An exposed β-strand poses a particular chemical problem: its backbone needs precisely placed hydrogen-bond partners, while the mixed polar and greasy side chains around it need neighbors of matching size and character. Here such a strand lies beside a helix in a copper-binding protein from Kouleothrix, and the binder is a nanobody. The structures and binding effects that follow may be plausible, but all are computed and none is measured.

Target sequence: METEQLLVPEISCNHCVRAISDAVNALPGVQLVTVDLAGKTVRVAHDRRTDLAAIMGAINEAGYEEIAVLT

Starting nanobody: EVQLVESGGGLVQPGGSLRLSCAASGRTDSIGYMAWFRQAPGQEREFVAGINWNGDDTLYADSVRGRFTNSRDNSKNTLYLQMNSLRAEDTAVYYCAAASFVVVKGRISASDMDYWGQGTLVTVSS

The two are predicted to dock like this:
């Protein structure tokens, strides 16, 4: 189980939350997804069936190109 | 800061009902998620039910599904837990908790929550 924390500055409303949710939830092995609208962060807990690159790619495909990985 | 105050706990017989309330105050515009946890003596805090601030999507622990109903009154910034068909194993201090994020998928743990109330005791005993 690994947890990714991503800054996605383009998040602004509930439509953004739904778009990101749909994209990330389509990936295998996603266990927890949270979105902080004020902080513009997405947290994803996942197992080995997916990885950071796939998660970022899904968010990119949803239309969010700017993503920073938070440590 | 956000302050959370629980109320509605008490002594009830098995099979009975109670309704808990959690009033939020302070920076309530920063709340994205609210949840109920409970802690029996000698146990860790256990997730009971959670709801996003702008949705009706409630996730329940298996042990309470079908017996407890989580709901929210937006006009009063208040979270409710209707507890029916109470059992002795439901005896615990019930805590209200809040976080700034919304939960899209999955169940969060106690360590993920940003704000906590002081708790209200529910005792189910004959």
């Amino acid at each position: 189980m690994e947890t990714e924390q991503l800054l996605v500055p383009e998040i602004s409303c509930n439509h953004c939350v739904r778009a990101i949710s749909d994209a990330v939830n389509a990936l295998p092995g996603v266990q927890l997804v949270t979105v902080d609208l004020a902080g513009k962060t997405v947290r994803v807990a996942h197992d080995r069936r997916t990885d950071l690159a796939a998660i970022m790619g899904a968010i990119n495909e949803a239309g969010y190109e700017e993503i920073a990985v938070l440590t | 800061e956000v302050q959370l105050v629980e109320s509605g706990g008490g002594l009830v017989q098995p099979g009975g009902s109670l309704r808990l309330s959690c009033a939020a105050s302070g920076r309530t515009d920063s709340i994205g998620y609210m949840a109920w946890f409970r802690q029996a003596p000698g146990q860790e805090r256990e997730f009971v039910a959670g709801i996003n601030w702008n949705g009706d999507d409630t996730l329940y622990a298996d042990s309470v599904r079908g017996r407890f109903t989580n709901s929210r009154d937006n006009s009063k910034n208040t979270l409710y837990l209707q507890m029916n068909s109470l059992r002795a194993e439901d005896t615990a201090v019930y805590y209200c908790a809040a976080a700034s994020f919304v939960v899209v998928k999955g169940r969060i743990s106690a360590s993920d929550m940003d704000y906590w109330g002081q708790g209200t005791l529910v005792t189910v005993s004959s």

Numbering runs sequentially along each chain, with no antibody scheme. In the starting model, the nanobody's CDR3 loop pairs with the target strand at V33 and V35, and its D112 forms a salt bridge with the target's R43. Every mutation is in the nanobody and is made on the baseline, the best design so far, which begins as this one.

What does V102->T + R107->E do? V102 pairs backbones with the target's V35 and packs against it, while R107 only grazes the target's L32. Predicted affinity falls sharply, and the model finds no convincing binding mode. A hydroxyl may be unwelcome beside V35, though the charge reversal could also contribute.

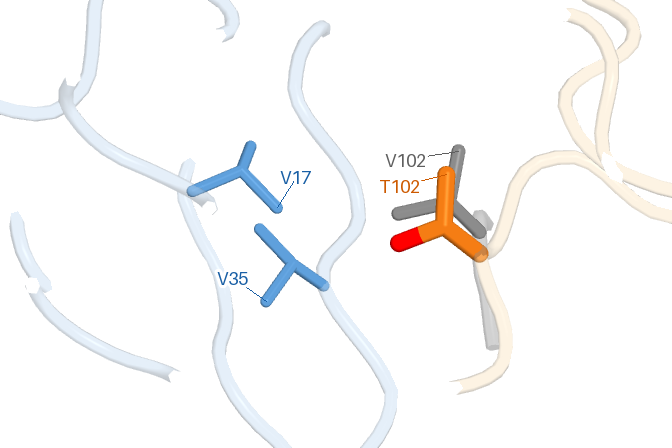
V102->T near the target's V17 and V35, laid onto the earlier design's pose, with the old side chain gray, the new one orange and target residues blue. Dashes in these pictures mark polar contacts in a single prediction; the description keeps to bonds found in a majority of the models.

How does F101->I + V102->L fare? F101 rests against the target's T34 and D36, next to the V102 contact with V35. The pair is predicted to be deleterious, and no dependable pose emerges. Both positions stay hydrophobic, which suggests that shape matters as well as greasiness.

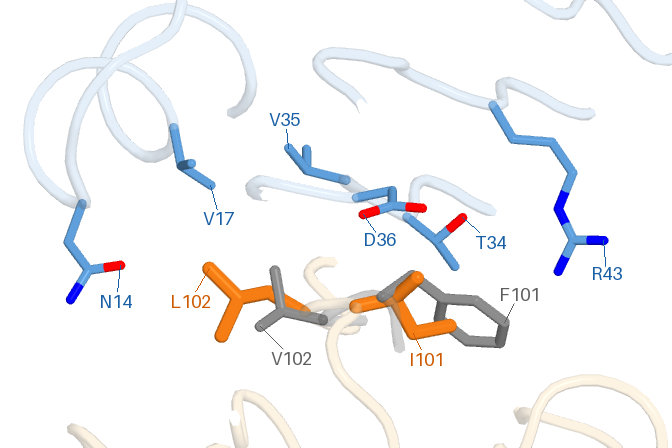
V102->L and F101->I with the target's N14, V17, T34, V35, D36 and R43.

What about N54->W + V104->M? N54, in CDR2, brushes the target's N14. V104 packs against the target's S21 and V33 and pairs with the V33 backbone. The calculation strongly disfavors this design and cannot place it reliably. Either larger side chain could crowd the target's helix.

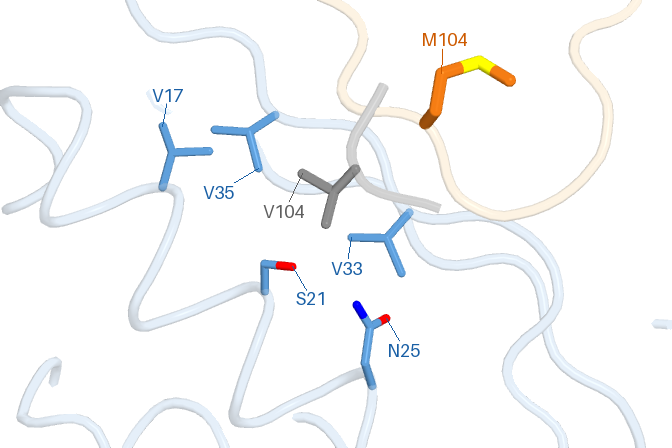
V104->M, laid onto the earlier design's pose, among the target's V17, S21, N25, V33 and V35.

How does the site respond to N54->H + S100->F? N54 has only its light touch on the target's N14, whereas S100 hydrogen-bonds to the target's D36. Computed binding goes down steeply, leaving no trustworthy complex. Phenylalanine has no hydroxyl to offer the carboxylate, a plausible cost, though the histidine may share the blame.

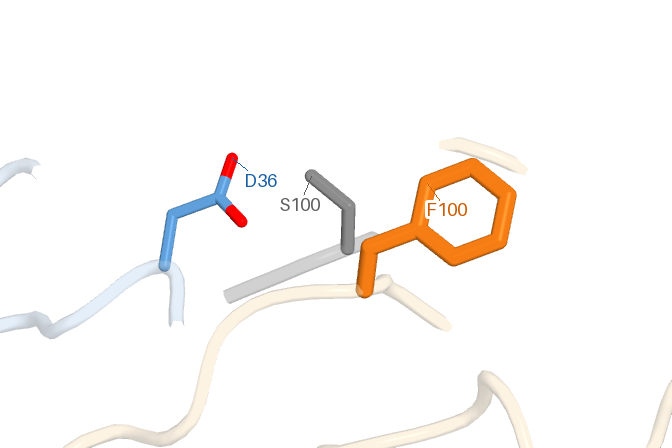
S100->F beside the target's D36.

What comes of F101->V + K105->Y? F101 covers the target's T34 and D36. K105 lies against the target's N25, V30 and V33 and hydrogen-bonds to the backbone at V30 and V33. The combination is predicted to be very damaging, and its placement is uncertain. Valine covers less surface than a phenyl ring, and a stiff tyrosine may be unable to follow lysine's flexible path.

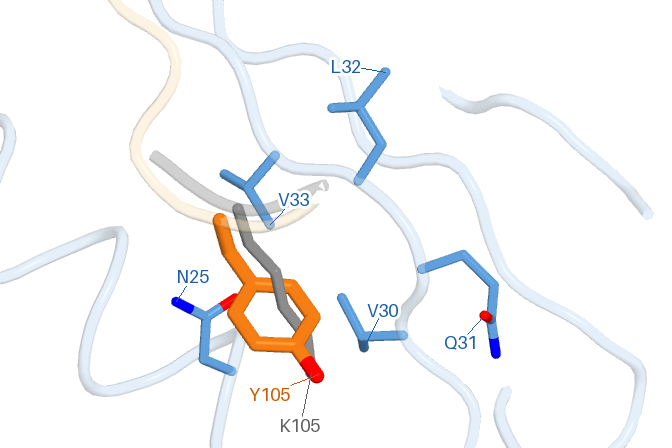
K105->Y with the target's N25, V30, Q31, L32 and V33.

Where does V102->A + I108->T lead? V102 and I108 make hydrophobic contacts with the target's V35 and L32, respectively. Predicted affinity falls, with no well-defined pose to inspect. Both mutations remove nonpolar surface, which may loosen the loop's hold.

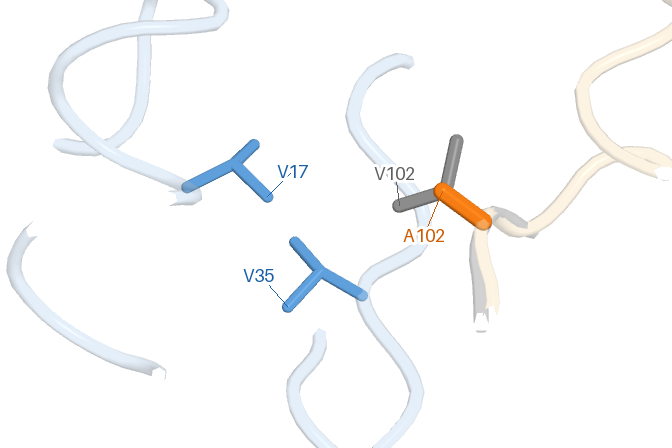
V102->A near the target's V17 and V35.

What is the effect of W53->T + I108->V? W53, in CDR2, has no consistent contact with the target, and I108 leans on the target's L32. This design is predicted to be beneficial and becomes the baseline. T53 makes no stable contact either, and V108 now only skims L32, so the contacts do not explain the gain.

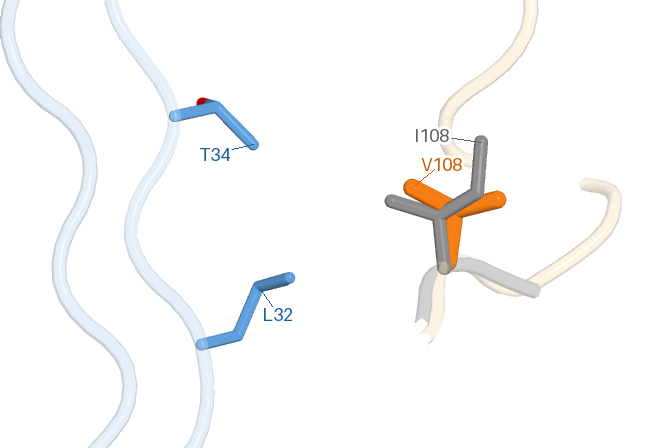
I108->V with the target's L32 and T34.

And N54->D + V104->T? N54 grazes the target's N14, while V104 sits against the target's S21 and V33. Computed binding goes up, and both mutations join the baseline. D54 still just brushes N14. T104 keeps the packing on S21 and the backbone pairing with V33, adds hydrogen bonds to S21 and the V33 backbone, and bonds to the target's N25 through its own backbone. Threonine is shaped like valine but carries a hydroxyl, which plausibly suits this polar spot between helix and strand. A contribution from D54 cannot be excluded.

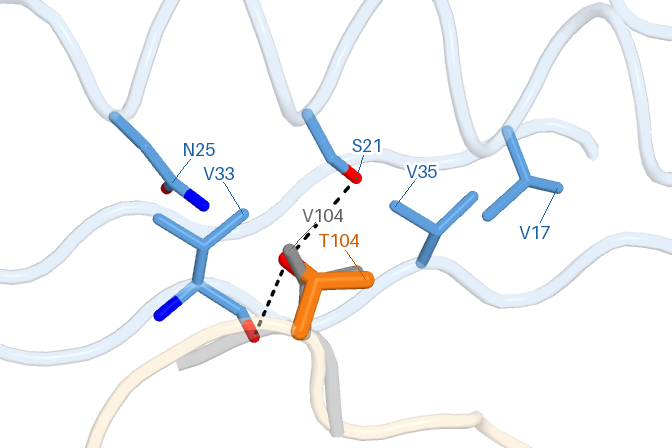
V104->T among the target's V17, S21, N25, V33 and V35.

What happens with V102->I + G106->S? V102 packs on the target's V35, and G106 lightly touches the target's Q31 and L32. Predicted affinity drops far below the baseline, and no reliable pose remains. Glycine can adopt backbone angles that serine finds costly, so the loop's shape may suffer, as may the fit at 102.

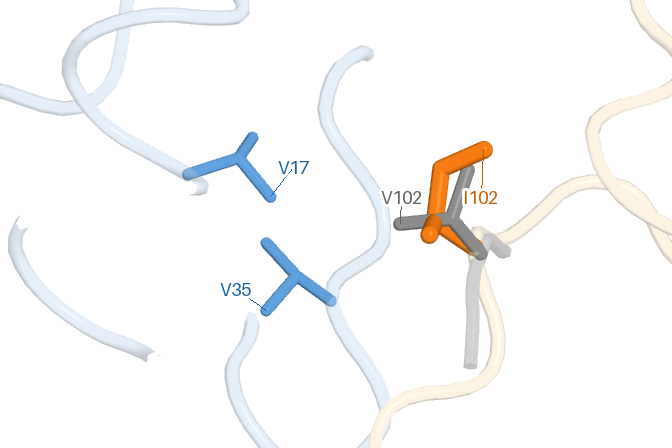
V102->I, laid onto the earlier design's pose, near the target's V17 and V35.

How does T104->V + K105->R compare? T104 hydrogen-bonds with the target's S21, N25 and V33, and K105 lies along the target's N25, V30 and V33. The design is heavily disfavored by the calculation. V104 retains packing and backbone pairing but gives up the additional hydrogen bonds. R105 keeps lysine's hydrogen bonds but no longer packs against V30. Either loss could matter.

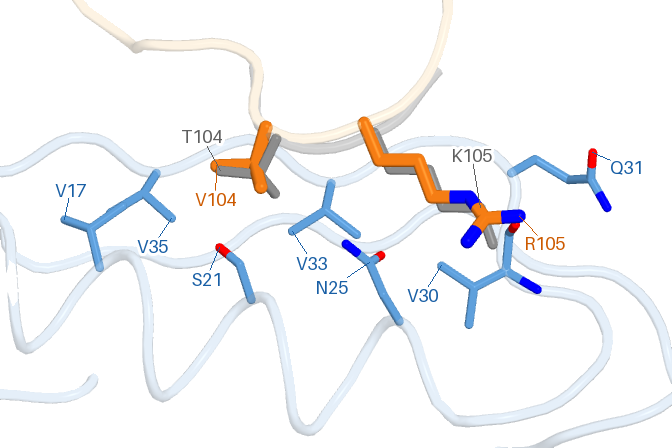
K105->R and T104->V with the target's V17, S21, N25, V30, Q31, V33 and V35.

What does F101->L + V102->T bring? The original pair covers the target's T34, V35 and D36. Computed binding goes down by a wide margin. L101 reaches T34 but not D36, T102 keeps the backbone pairing but stops packing on V35, and the neighboring S100 loses its hydrogen bond to D36. Side-chain packing here may help hold that bond in place.

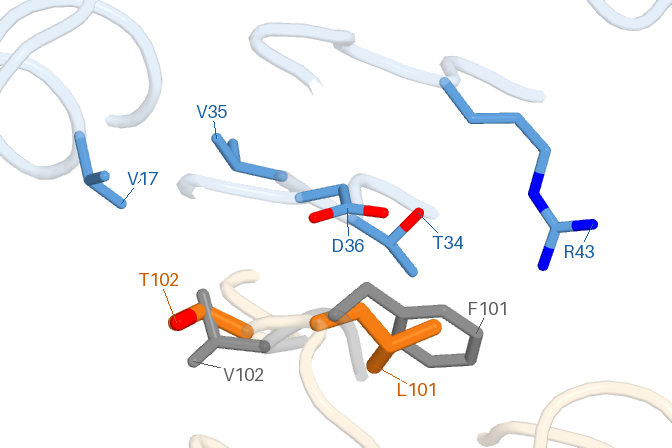
V102->T and F101->L with the target's V17, T34, V35, D36 and R43.

How about F101->V + V102->M? Again, F101 lies over the target's T34 and D36, and V102 meets the target's V35. These mutations are predicted to be highly deleterious, and the model cannot settle on a complex. Losing the ring may cost coverage, while methionine lacks the β-branching that helps valine hold an extended backbone.

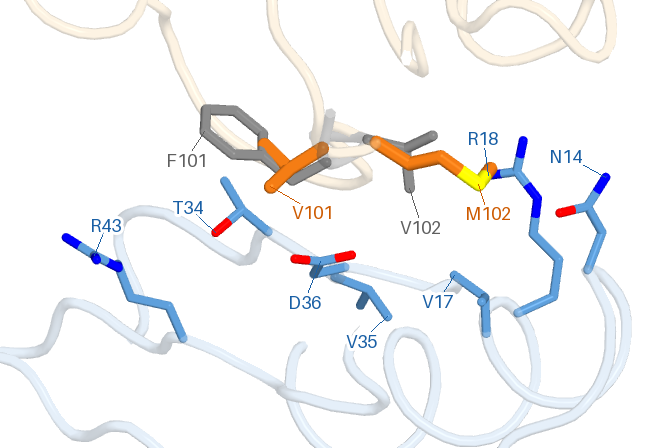
V102->M and F101->V with the target's N14, V17, R18, T34, V35, D36 and R43.

What follows from F101->L + T104->V? F101 contacts the target's T34 and D36, and T104 links the target's S21 and N25 with V33. Predicted affinity falls a long way, without a credible pose. Each substitution has already accompanied lost contacts in another design, so both may be costly here.

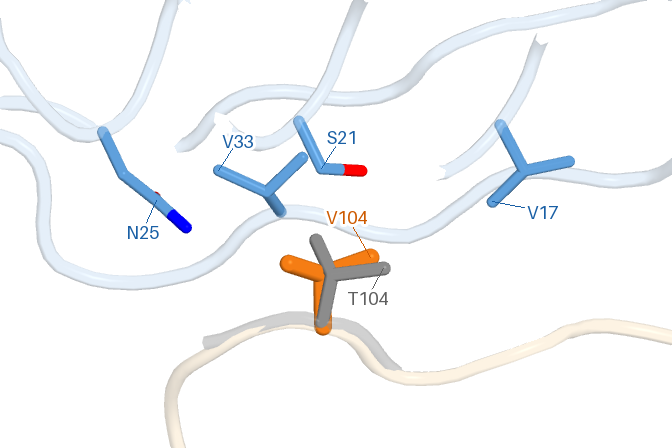
T104->V with the target's V17, S21, N25 and V33.

What does the calculation make of F101->L + V102->W? The baseline has a ring against the target's T34 and D36 and a small side chain against V35. It strongly disfavors the new arrangement and gives no secure placement. Neighbors on a strand point in opposite directions, so a ring at 102 is unlikely to replace one at 101.

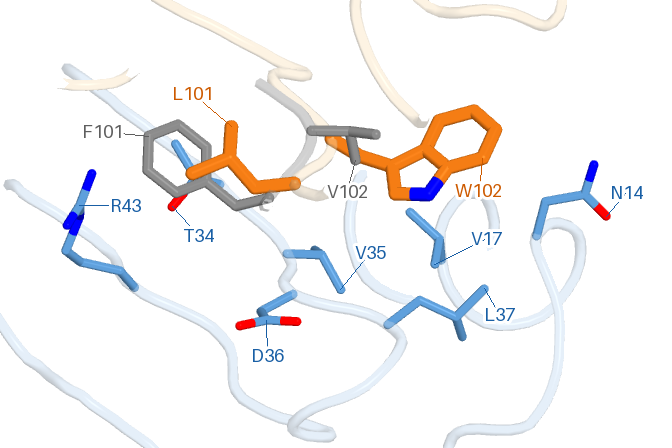
V102->W and F101->L with the target's N14, V17, T34, V35, D36, L37 and R43.

Where does F101->N + G106->H land? F101 packs on the target's T34 and D36, while G106 skims the target's Q31 and L32. The pair is predicted to be severely damaging, and the binding mode is unresolved. Asparagine offers little nonpolar surface, and histidine may strain the loop where glycine sat.

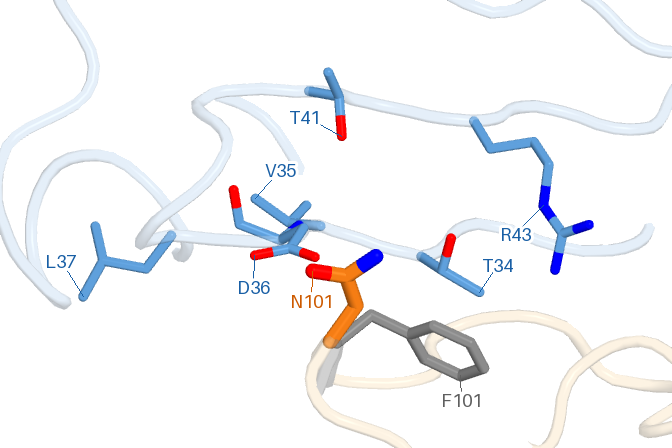
F101->N, laid onto the earlier design's pose, with the target's T34, V35, D36, L37, T41 and R43.

What changes with V102->I + R107->S? V102 rests on the target's V35, and R107 brushes the target's Q31 and L32. Computed binding goes down. I102 keeps the backbone pairing with V35 but packs against the target's V17 instead, and S107 grazes only L32. The shifted packing may fit less well. The earlier, larger drop with I102 suggests that G106->S is harder to accommodate than R107->S.

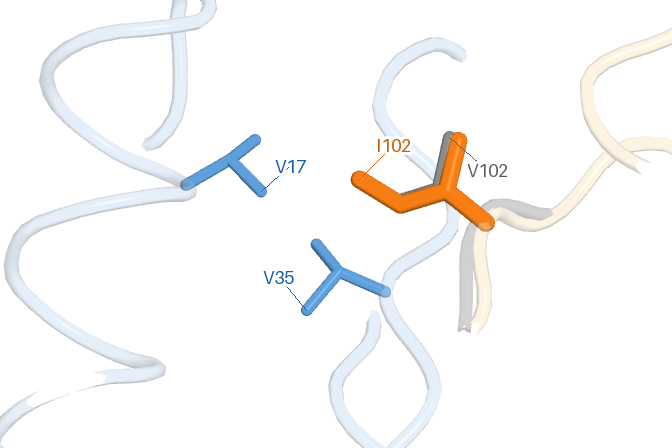
V102->I with the target's V17 and V35.

How does V103->I + T104->Y perform? V103 lightly touches the target's L32, V33 and T34, while T104 hydrogen-bonds with the target's S21, N25 and V33. Predicted affinity falls sharply, and the model offers no firm pose. Tyrosine's hydroxyl sits much farther from the backbone than threonine's and probably cannot make the same bonds. The isoleucine's part is unknown.

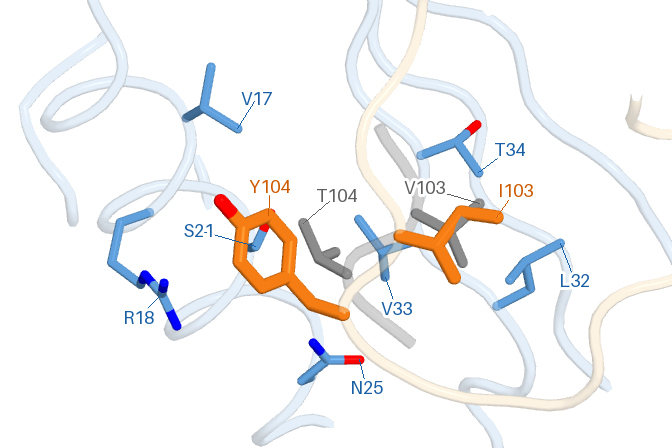
T104->Y and V103->I with the target's V17, R18, S21, N25, L32, V33 and T34.

What results from S100->Y + G106->F? S100 hydrogen-bonds to the target's D36, and G106 passes close to the target's Q31 and L32. The design is predicted to be strongly deleterious and has no convincing pose. Large rings in place of such small residues may keep the loop from seating.

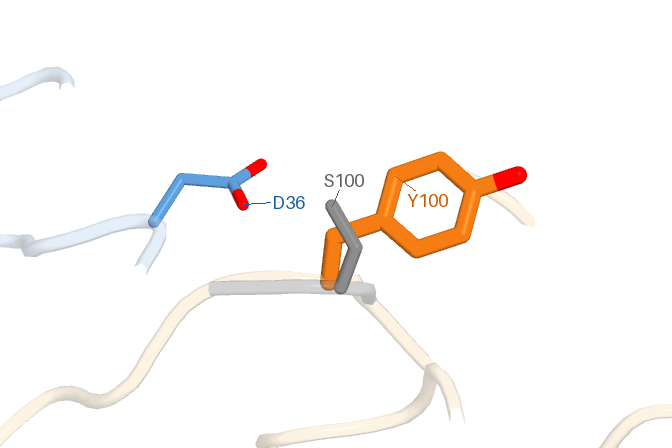
S100->Y, laid onto the earlier design's pose, beside the target's D36.

The best design overall carries W53->T + N54->D + V104->T + I108->V. Its predicted binding is much better than that of the start, although confidence in the modelled interface is only moderate.

Final nanobody: EVQLVESGGGLVQPGGSLRLSCAASGRTDSIGYMAWFRQAPGQEREFVAGINTDGDDTLYADSVRGRFTNSRDNSKNTLYLQMNSLRAEDTAVYYCAAASFVVTKGRVSASDMDYWGQGTLVTVSS

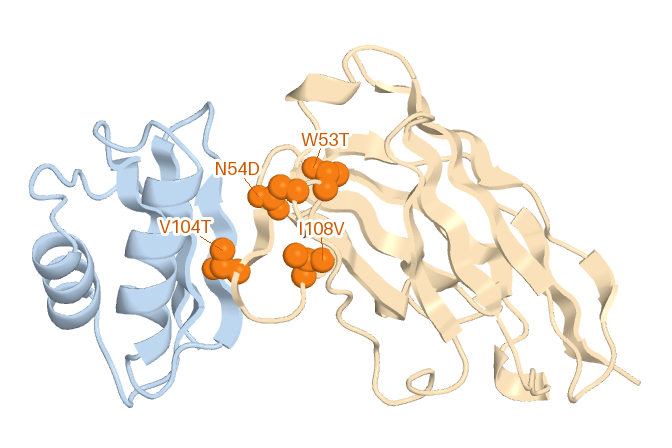
The whole final complex, with the target pale blue, the binder pale orange and side chains that differ from the start as orange spheres.

For this target, the predictions favor a CDR3 that pairs with the backbone at V33 and V35 through binder positions 102, 104 and 105. They favor a small hydrogen-bond donor at 100 for the target's D36, a phenyl ring at 101 over T34 and D36, and a compact valine at 102 against V35. Threonine at 104 suits the polar patch around the target's S21 and N25, lysine at 105 reaches V30, and an acidic residue at 112 meets R43. Full packing against the target's L32 appears dispensable.

The calculations argue against bulky side chains at 100, 102 and 104, against giving up the ring at 101, and against replacing valine at 102, lysine at 105 or glycine at 106. Because the mutations all come in pairs, each of these single-position preferences remains an inference.